Target, a response regulator from Alphaproteobacteria (possibly one domain of it): MAGQTAPPLRLQNVRVLLVEDESLIGMLLELAFVEAGATVIGPLSQLEDAVLAAQEDSFDVAVLDVDLNGKDAYPAADVLEDRGIPFVFHTGHGTKRELRASYPTAPVIKKPTPPEEIITQLAKLV

Starting binder, a 113-residue nanobody: QVQLVESGGGLVQPGRSLRLSCAASGYTSDFNIAAWYRQAPGKQRELVASIYRKGYSIYADSVKGRFTISRDNGKNTVYLQMNSLKPEDTAVYYCNVNGRRYWGQGTQVTVSS

Folding the sequences together gives this model.
């Protein structure tokens, strides 16, 4: 045997912070990310929890919903920017232009988007 | 303590090329994200290009197809190849790594006939 028989999963050994306030969407994304080989922190639905996790936890990439129960997720995004941690916005809210102006290095993925496309985007960032 | 040093700027004629370099020192790990920004007189600093660890890159619309960002594996160095330069590319170019914390001093690029 040559030692390796299969390539690693697309998010193998990737830790993902998932911030999403809709429980069904959060569950579907969590399941998809785990099937892709990731460890998921979250889904976190409250802004305060997202900010604490962004500040304190060890992870490689984040997925942020912009609207968390009527609050903007920008405080968490600002922490990620300050720490230099890659992230994407996953949102049905706001315009790509406004997010790109404030967070020019963060891709914006509009809802709805199949989890496979989100996984593809995350794999590019890590 | 991270220090960033940009180099490679200068005065060139329209249609010519320049290659900018950004060397980081005092850093203990690979960049997650590196970027080049530019600021023309009287304008706000704007993103020119960014690059992630595996080479995924994002470009401003105004430079797509003309500029290429790259990074050297195993060296903490980021490059910007600027081809087909135009007068509107005239600006101070700044290197940035890992978000908003670490910036270079900037290097002047002037494109004039």
């Amino acid at each position: 045997m040559a030692g390796q028989t299969a390539p690693p999963l697309r998010l193998q050994n990737v830790r993902v912070l998932l911030v999403e306030d809709e429980s069904l969407i959060g569950m579907l994304l969590e399941l998809a990310f785990v099937e892709a080989g990731a460890t998921v922190i979250g889904p976190l639905s409250q802004l305060e929890d997202a900010v604490l996790a962004a500040q304190e936890d060890s992870f490689d990439v984040a997925v942020l919903d912009v609207d968390l129960n009527g609050k903007d997720a920008y405080p968490a995004a600002d922490v990620l920017e300050d720490r230099g941690i890659p992230f994407v916005f996953h949102t049905g809210h706001g315009t790509k232009r406004e997010l790109r102006a404030s967070y020019p290095t963060a891709p914006v993925i509009k809802k709805p988007t199949p989890p496979e496309e989100i996984i593809t985007q995350l794999a590019k960032l890590v | 303590q991270v220090q960033l040093v940009e180099s490679g700027g200068g005065l060139v004629q329209p249609g010519r090329s320049l290659r900018l370099s950004c060397a980081a020192s005092g850093y203990t790990s690979d960049f997650n994200i590196a970027a080049w920004y530019r600021q023309a007189p009287g304008k706000q600093r704007e993103l020119v290009a960014s690059i992630y660890r595996k080479g995924y890159s994002i470009y401003a619309d105004s430079v797509k197809g003309r500029f290429t960002i790259s990074r050297d594996n195993g060296k903490n160095t980021v490059y910007l190849q600027m081809n087909s330069l135009k007068p509107e590319d005239t600006a101070v170019y700044y290197c940035n790594v890992n978000g908003r914390r670490y910036w270079g001093q900037g290097t002047q690029v002037t494109v004039s006939s």

The site comprised a helix end carrying target Asp78, Glu81, Asp82 and Arg83, the following Gly84–Pro86 loop, the Ser102–Pro107 stretch, and the C-terminal Lys124, Leu125 and Val126. Residues were numbered sequentially along each chain, without an antibody scheme. All structures and effects on binding were computed, not measured. Each trial was compared with the template, the best design up to that point.

## Trial 1: Y52R

Binder Tyr52, in CDR2, lay against target Pro86 and Leu125 and hydrogen-bonded to the backbone of Thr105. Y52R scored far below the template and was dropped. The variant could not be placed reliably on the target. A flexible, charged arginine was probably a poor substitute for a ring between nonpolar side chains.

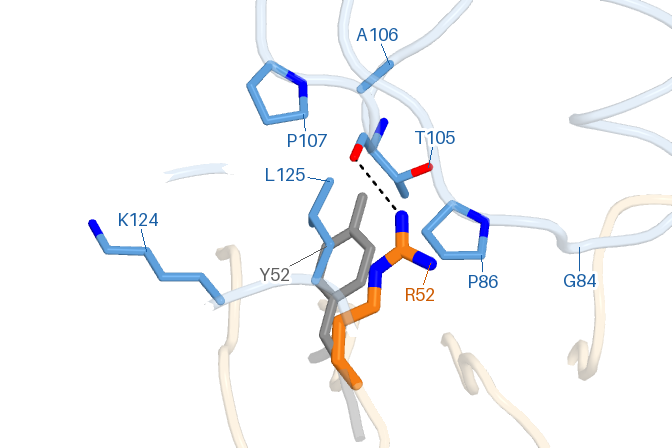
Y52R near target Pro86, Thr105 and Leu125, with the old side chain gray, the new one orange and target residues blue. Only one of the repeated predictions is pictured each time, with dashes for its possible hydrogen bonds; some don't hold up in repeat predictions, and the text doesn't count them.

## Trial 2: N98D

Binder Asn98, in CDR3, only grazed target Glu81 through Gly84. The predicted effect of N98D was positive, and the variant became the template. Asp98 also made little contact, but binder Arg101 now rested against target Asp82 and Arg83. The benefit may have been indirect, with the new carboxylate helping to position the arginine-bearing loop.

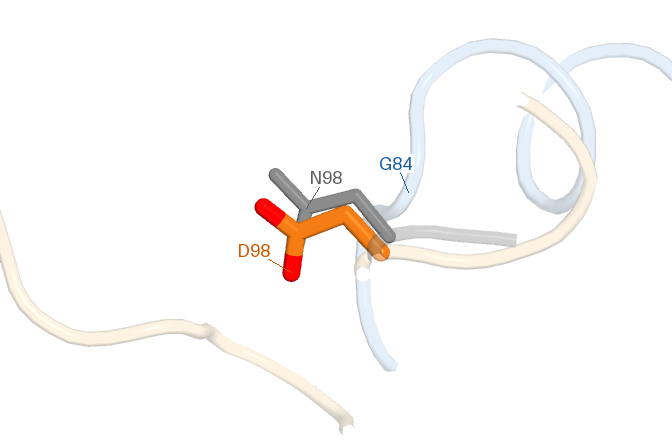
N98D beside target Gly84.

## Trial 3: Y56K/D98N/R100K

Binder Tyr56 contacted target Lys124 and Leu125, and Asp98 brushed Glu81, Arg83 and Gly84. Binder Arg100 formed salt bridges with target Asp78 and Glu81 and a backbone hydrogen bond with Glu81. The combination was predicted to be very harmful and was discarded. No dependable binding mode emerged. The variant undid the previous gain, brought a positive charge near target Lys124 and lost arginine's forked hydrogen-bonding group, any of which could have contributed.

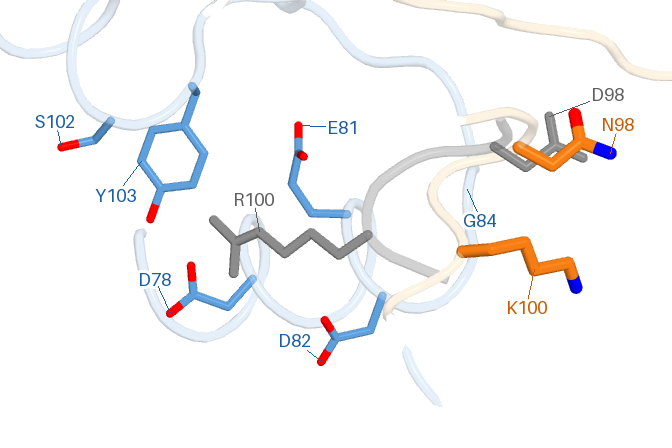
R100K and D98N laid onto the template's pose, near target Asp78, Glu81 and Gly84.

## Trial 4: R53W

Binder Arg53, in CDR2, had no stable contact with the target. R53W scored below the template and was not kept. Trp53 only skimmed target Val126, while binder Arg100 added packing against target Asp78. These contacts did not explain the decline, though a largely exposed indole may have suited this edge less than a charged side chain.

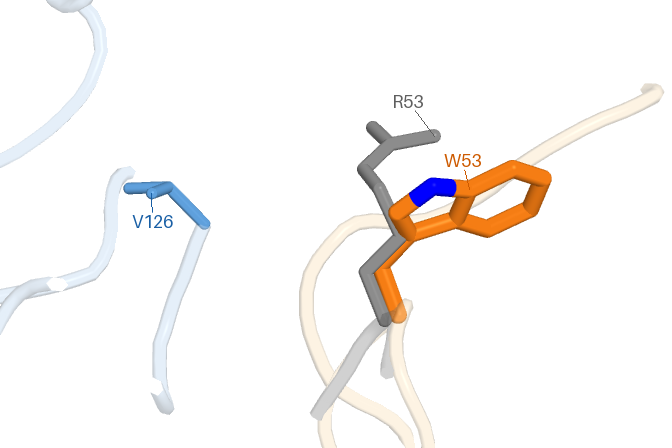
R53W beside target Val126.

## Trial 5: Y52L/Y56P/R100Y

Binder Tyr52 touched target Pro86, Thr105 and Leu125, Tyr56 touched Lys124 and Leu125, and Arg100 paired with Asp78 and Glu81. The predicted effect of replacing all three was strongly negative, so the template stayed. The complex could not be modelled with confidence. Leucine could not supply tyrosine's side-chain hydrogen bond, tyrosine could not form salt bridges, and proline may have distorted CDR2, but their shares could not be separated.

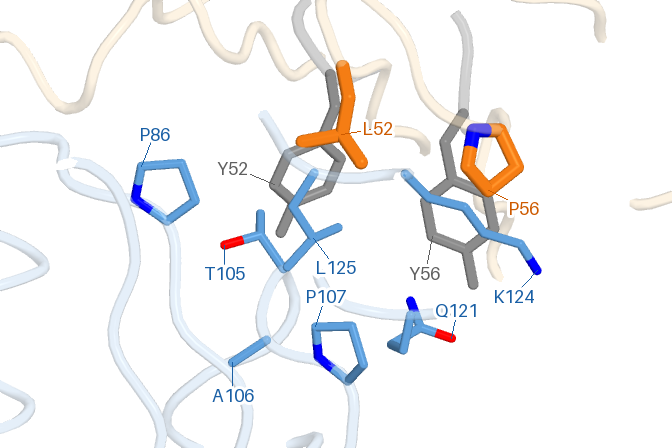
Y52L and Y56P laid onto the template's pose, near target Pro86, Thr105, Lys124 and Leu125.

## Trial 6: I33F

Binder Ile33, in CDR1, sat against target Pro86 and Thr105. I33F was predicted to be very harmful and was rejected. The variant's position on the target was uncertain. Since both residues are hydrophobic, shape was the likelier cause, with the larger ring crowding the middle of the interface.

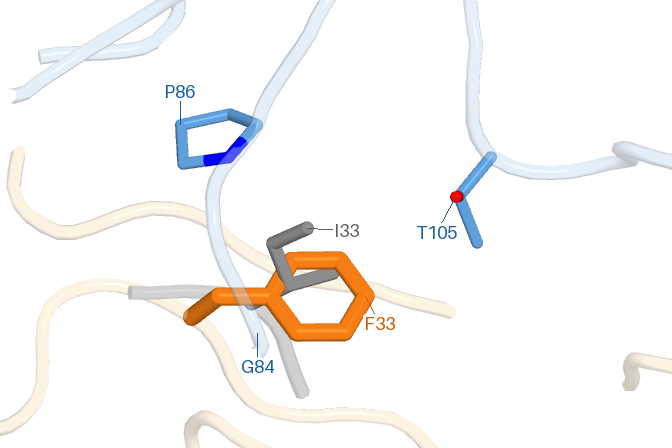
I33F near target Gly84, Pro86 and Thr105.

## Trial 7: N32Y/Y56L/D98Y

Binder Asn32 hydrogen-bonded to the backbone of target Gly84 and touched Pro86. Binder Tyr56 lay along target Lys124 and Leu125, and Asp98 lightly met Glu81, Arg83 and Gly84. The triple variant scored far below the template and was set aside. It had no well-defined binding mode. Two new rings near target Gly84 may have crowded that loop, although no single mutation could be blamed.

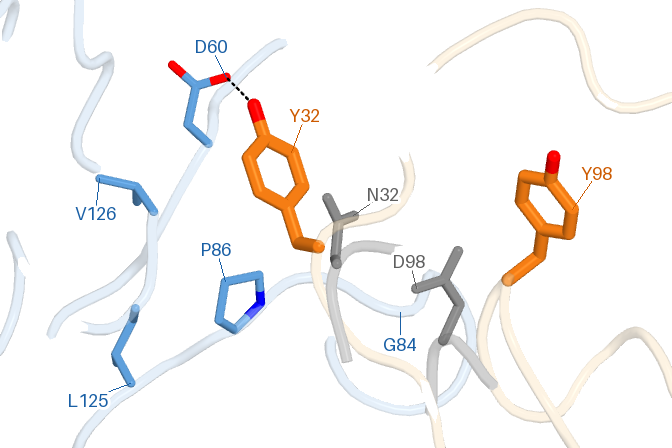
N32Y and D98Y near target Gly84 and Pro86.

## Trial 8: K54S/S57T/G99L

Binder Lys54 touched target Val126, Ser57 had no lasting contact, and Gly99 was marginally in reach of target Glu81 and Gly84. Together, the mutations were predicted to be helpful, and all were carried forward.

Ser54 contacted target Lys124, hydrogen-bonded to its backbone and formed a main-chain hydrogen bond with Val126. Leu99 nestled against target Glu81, Gly84 and Ile85, while Thr57 stayed clear. Binder Arg101 gained target Gly84, whereas binder Ile33, Ser50 and Tyr56 lost their packing with target Pro86, Thr105 and Leu125, respectively. Serine plausibly let CDR2 approach the target's C-terminus, and leucine filled space that glycine had left empty, but neither was tested alone.

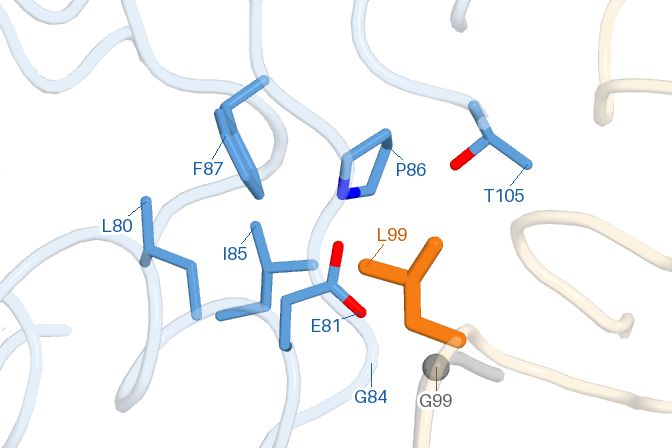
G99L near target Glu81, Gly84 and Ile85.

## Trial 9: R53L

In the new template, binder Arg53 leaned on target Val126. R53L had a negative predicted effect and was not retained. Leu53 kept that contact, so packing did not account for the result. As with tryptophan, a hydrophobic replacement fared worse, suggesting that arginine's charge or polarity suited this position near the target's C-terminus.

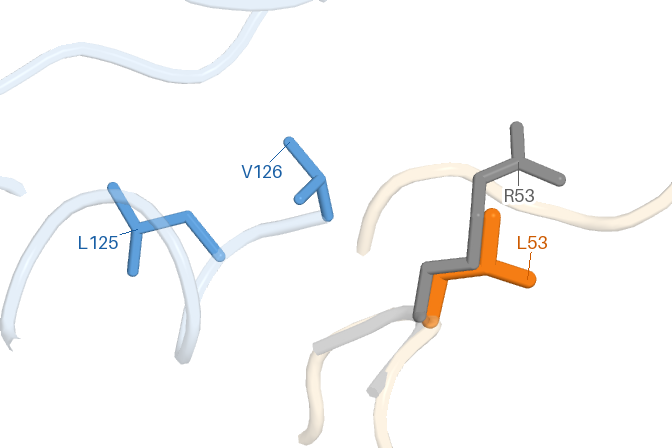
R53L beside target Leu125 and Val126.

## Trial 10: N32I

Binder Asn32 still touched target Pro86 and hydrogen-bonded to the Gly84 backbone. Isoleucine here was predicted to be harmful, and asparagine stayed. Ile32 kept the Pro86 contact but lost the hydrogen bond, the likeliest cost. Binder Tyr56 and Ile58 gained target Leu125 and Thr105, respectively, while binder Arg53 and Arg101 lost target Val126 and Asp82, consistent with a small shift of the nanobody.

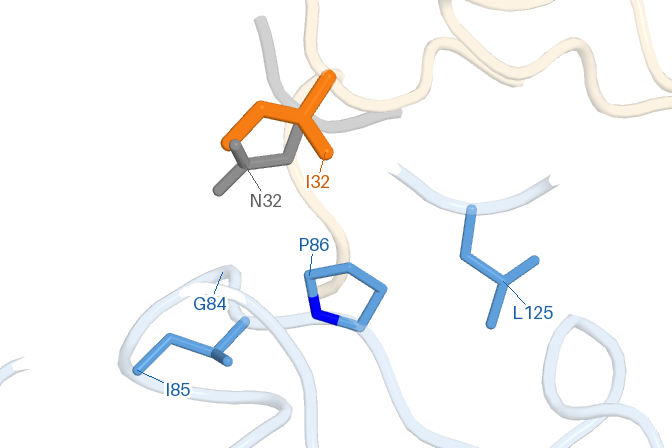
N32I near target Gly84, Ile85 and Pro86.

## Trial 11: I58M

Binder Ile58, in CDR2, made only glancing contact with target Thr105. I58M scored about level with the template, which was left unchanged. Met58 had no persistent target contact, so this peripheral position probably contributed little with either side chain.

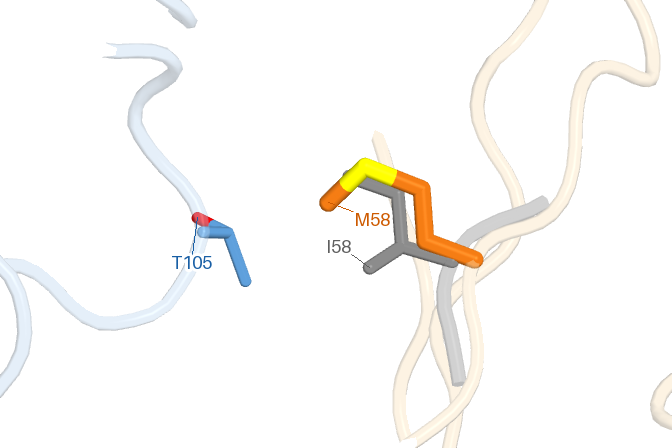
I58M beside target Thr105.

## Trial 12: S29G

Binder Ser29, in CDR1, did not steadily touch the target. S29G scored above the template and replaced it. Gly29 made no stable contact either, so the interface offered no explanation. Glycine's greater backbone freedom may have eased the CDR1 conformation that presented Asn32 and Ile33.

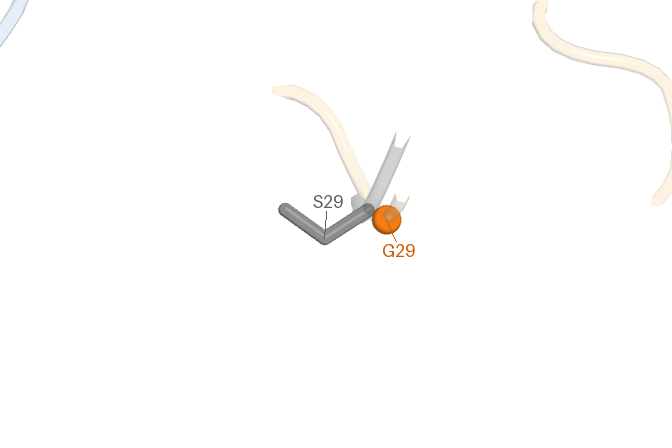
S29G, with no target residue close enough to be drawn.

## Trial 13: D98Y

Binder Asp98 by now rested on target Gly84. The predicted effect of D98Y alone was strongly negative, and aspartate was kept. No reliable complex was obtained. Aspartate and asparagine had both fitted here, so tyrosine's bulk probably clashed with the target loop or disturbed CDR3. This mutation could by itself have accounted for the result of trial 7.

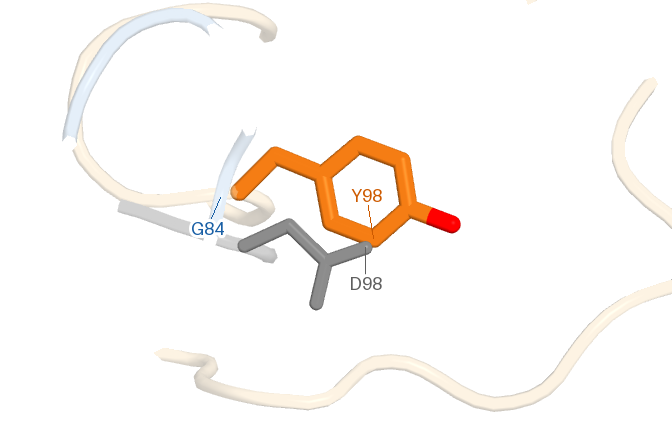
D98Y beside target Gly84.

## Trial 14: Y52F

Binder Tyr52 retained its contacts with target Pro86 and Leu125 and its hydrogen bond to the Thr105 backbone. Y52F, which removed only the hydroxyl, scored far below the template and was dropped. Phe52 kept Leu125 but lost both Pro86 and the hydrogen bond. Binder Asn32 and Tyr37 also lost their packing with target Pro86 and Pro104, respectively, and binder Arg100 lost a hydrogen bond to the target Ser102 backbone. The hydroxyl thus appeared to hold the wider interface in register.

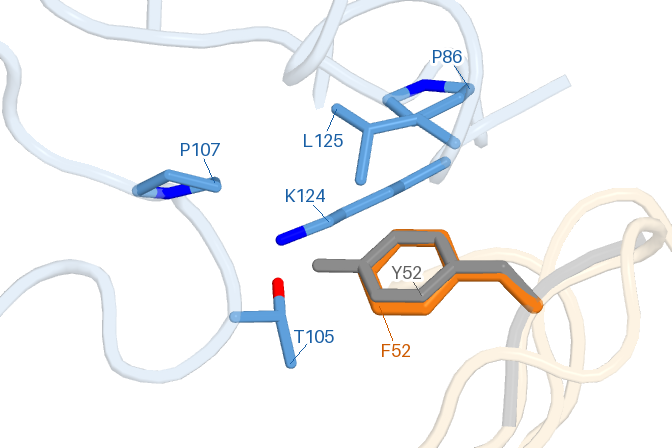
Y52F near target Pro86, Thr105 and Leu125.

## Trial 15: Y56S

Binder Tyr56 lay against target Lys124. Y56S was predicted to be harmless but offered no clear gain, so tyrosine remained. Ser56 still touched Lys124 and added a hydrogen bond to its backbone, which may have offset the lost ring. An aromatic side chain appeared dispensable here in this template.

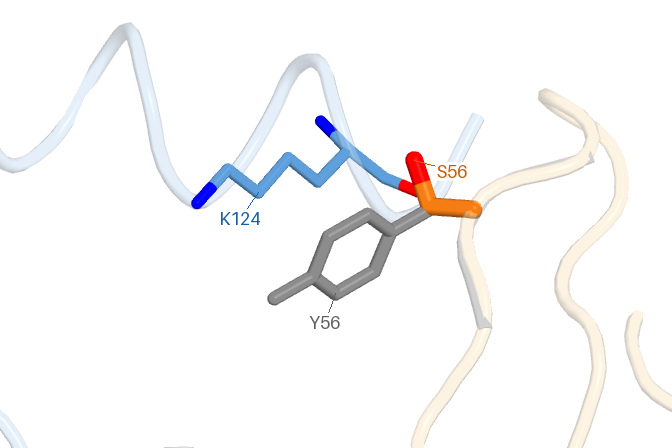
Y56S beside target Lys124.

## Trial 16: S50V/R53K/R101S

Binder Ser50 grazed target Thr105, Arg53 touched Val126, and Arg101 stretched across Asp82, Arg83 and Gly84. This set was predicted to be very harmful and was not adopted. Its placement on the target was unresolved. Serine could not match arginine's reach, and valine may have crowded target Thr105, but the lysine could also have contributed.

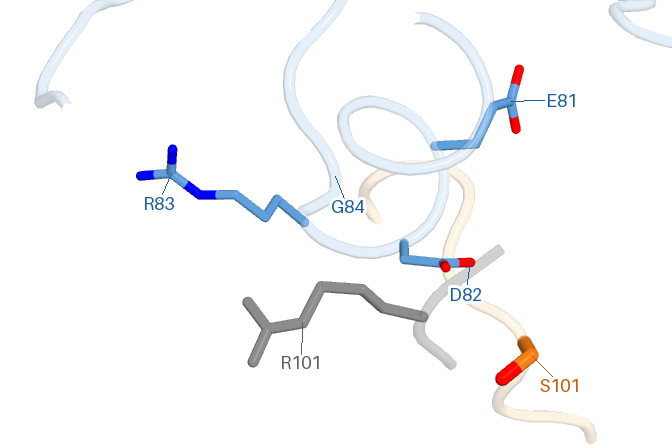
R101S laid onto the template's pose, near target Asp82, Arg83 and Gly84.

## Trial 17: L99F

Binder Leu99 fitted against target Glu81, Gly84 and Ile85. L99F scored below the template, and leucine was retained. Phe99 kept those contacts and reached target Pro86, while binder Tyr56, Ile58 and Arg100 gained packing with target Leu125, Thr105 and Asp78, respectively. However, binder Ser54 lost its main-chain bond with target Val126, and binder Tyr37 and Asp98 lost target Pro104 and Gly84. The larger ring probably nudged the nanobody out of its better fit.

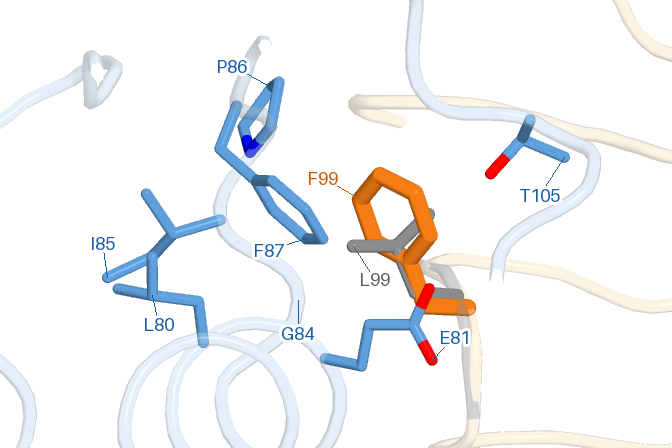
L99F near target Glu81, Gly84, Ile85 and Pro86.

## Final design

The best design was the variant from trial 12, carrying S29G/K54S/S57T/N98D/G99L. It scored far above the starting nanobody, and its interface was predicted with confidence.

Final sequence: QVQLVESGGGLVQPGRSLRLSCAASGYTGDFNIAAWYRQAPGKQRELVASIYRSGYTIYADSVKGRFTISRDNGKNTVYLQMNSLKPEDTAVYYCNVDLRRYWGQGTQVTVSS

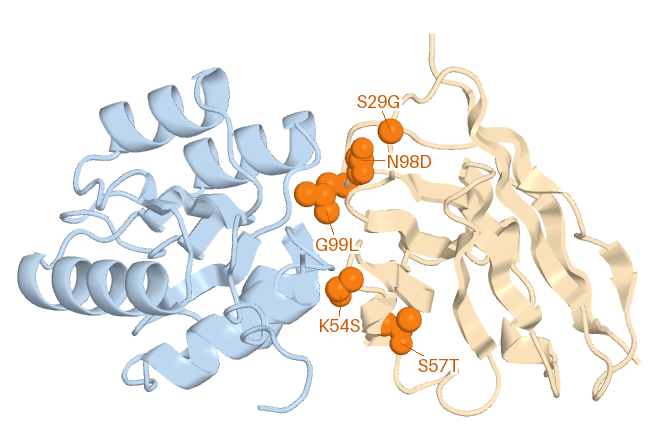
The final complex, with the target pale blue, the binder pale orange and the side chains that differ from the start shown as orange spheres.

## What the predictions favored

At the centre, the predictions favored binder Tyr52, with its ring against target Pro86 and Leu125 and its hydroxyl available to the Thr105 backbone. Nearby, they favored a compact Ile33 on target Thr105 and a polar Asn32 bonded to the Gly84 backbone. Framework Tyr37 and Leu47 covered target Pro104 but were never varied.

At the acidic helix end, the preferred CDR3 combined a small, acidic Asp98, an aliphatic Leu99 against target Glu81, Gly84 and Ile85, and two arginines. Binder Arg100 formed salt bridges with target Asp78 and Glu81, and Arg101 spanned Asp82 to Gly84, although neither was mutated alone. At the target's C-terminus, the best design had Arg53 against Val126 and a small Ser54, introduced with other mutations, bonded to the backbone. Away from the interface, glycine was favored at binder position 29, while positions 56 and 58 tolerated serine and methionine, respectively.

The changes to avoid, according to the predictions, were aromatic rings at binder positions 33, 98 and 99, hydrophobic replacements at 32 and 53, and loss of the Tyr52 hydroxyl. Overall, the modelled site favored hydrogen bonds to its backbone and closely fitting side chains over added bulk.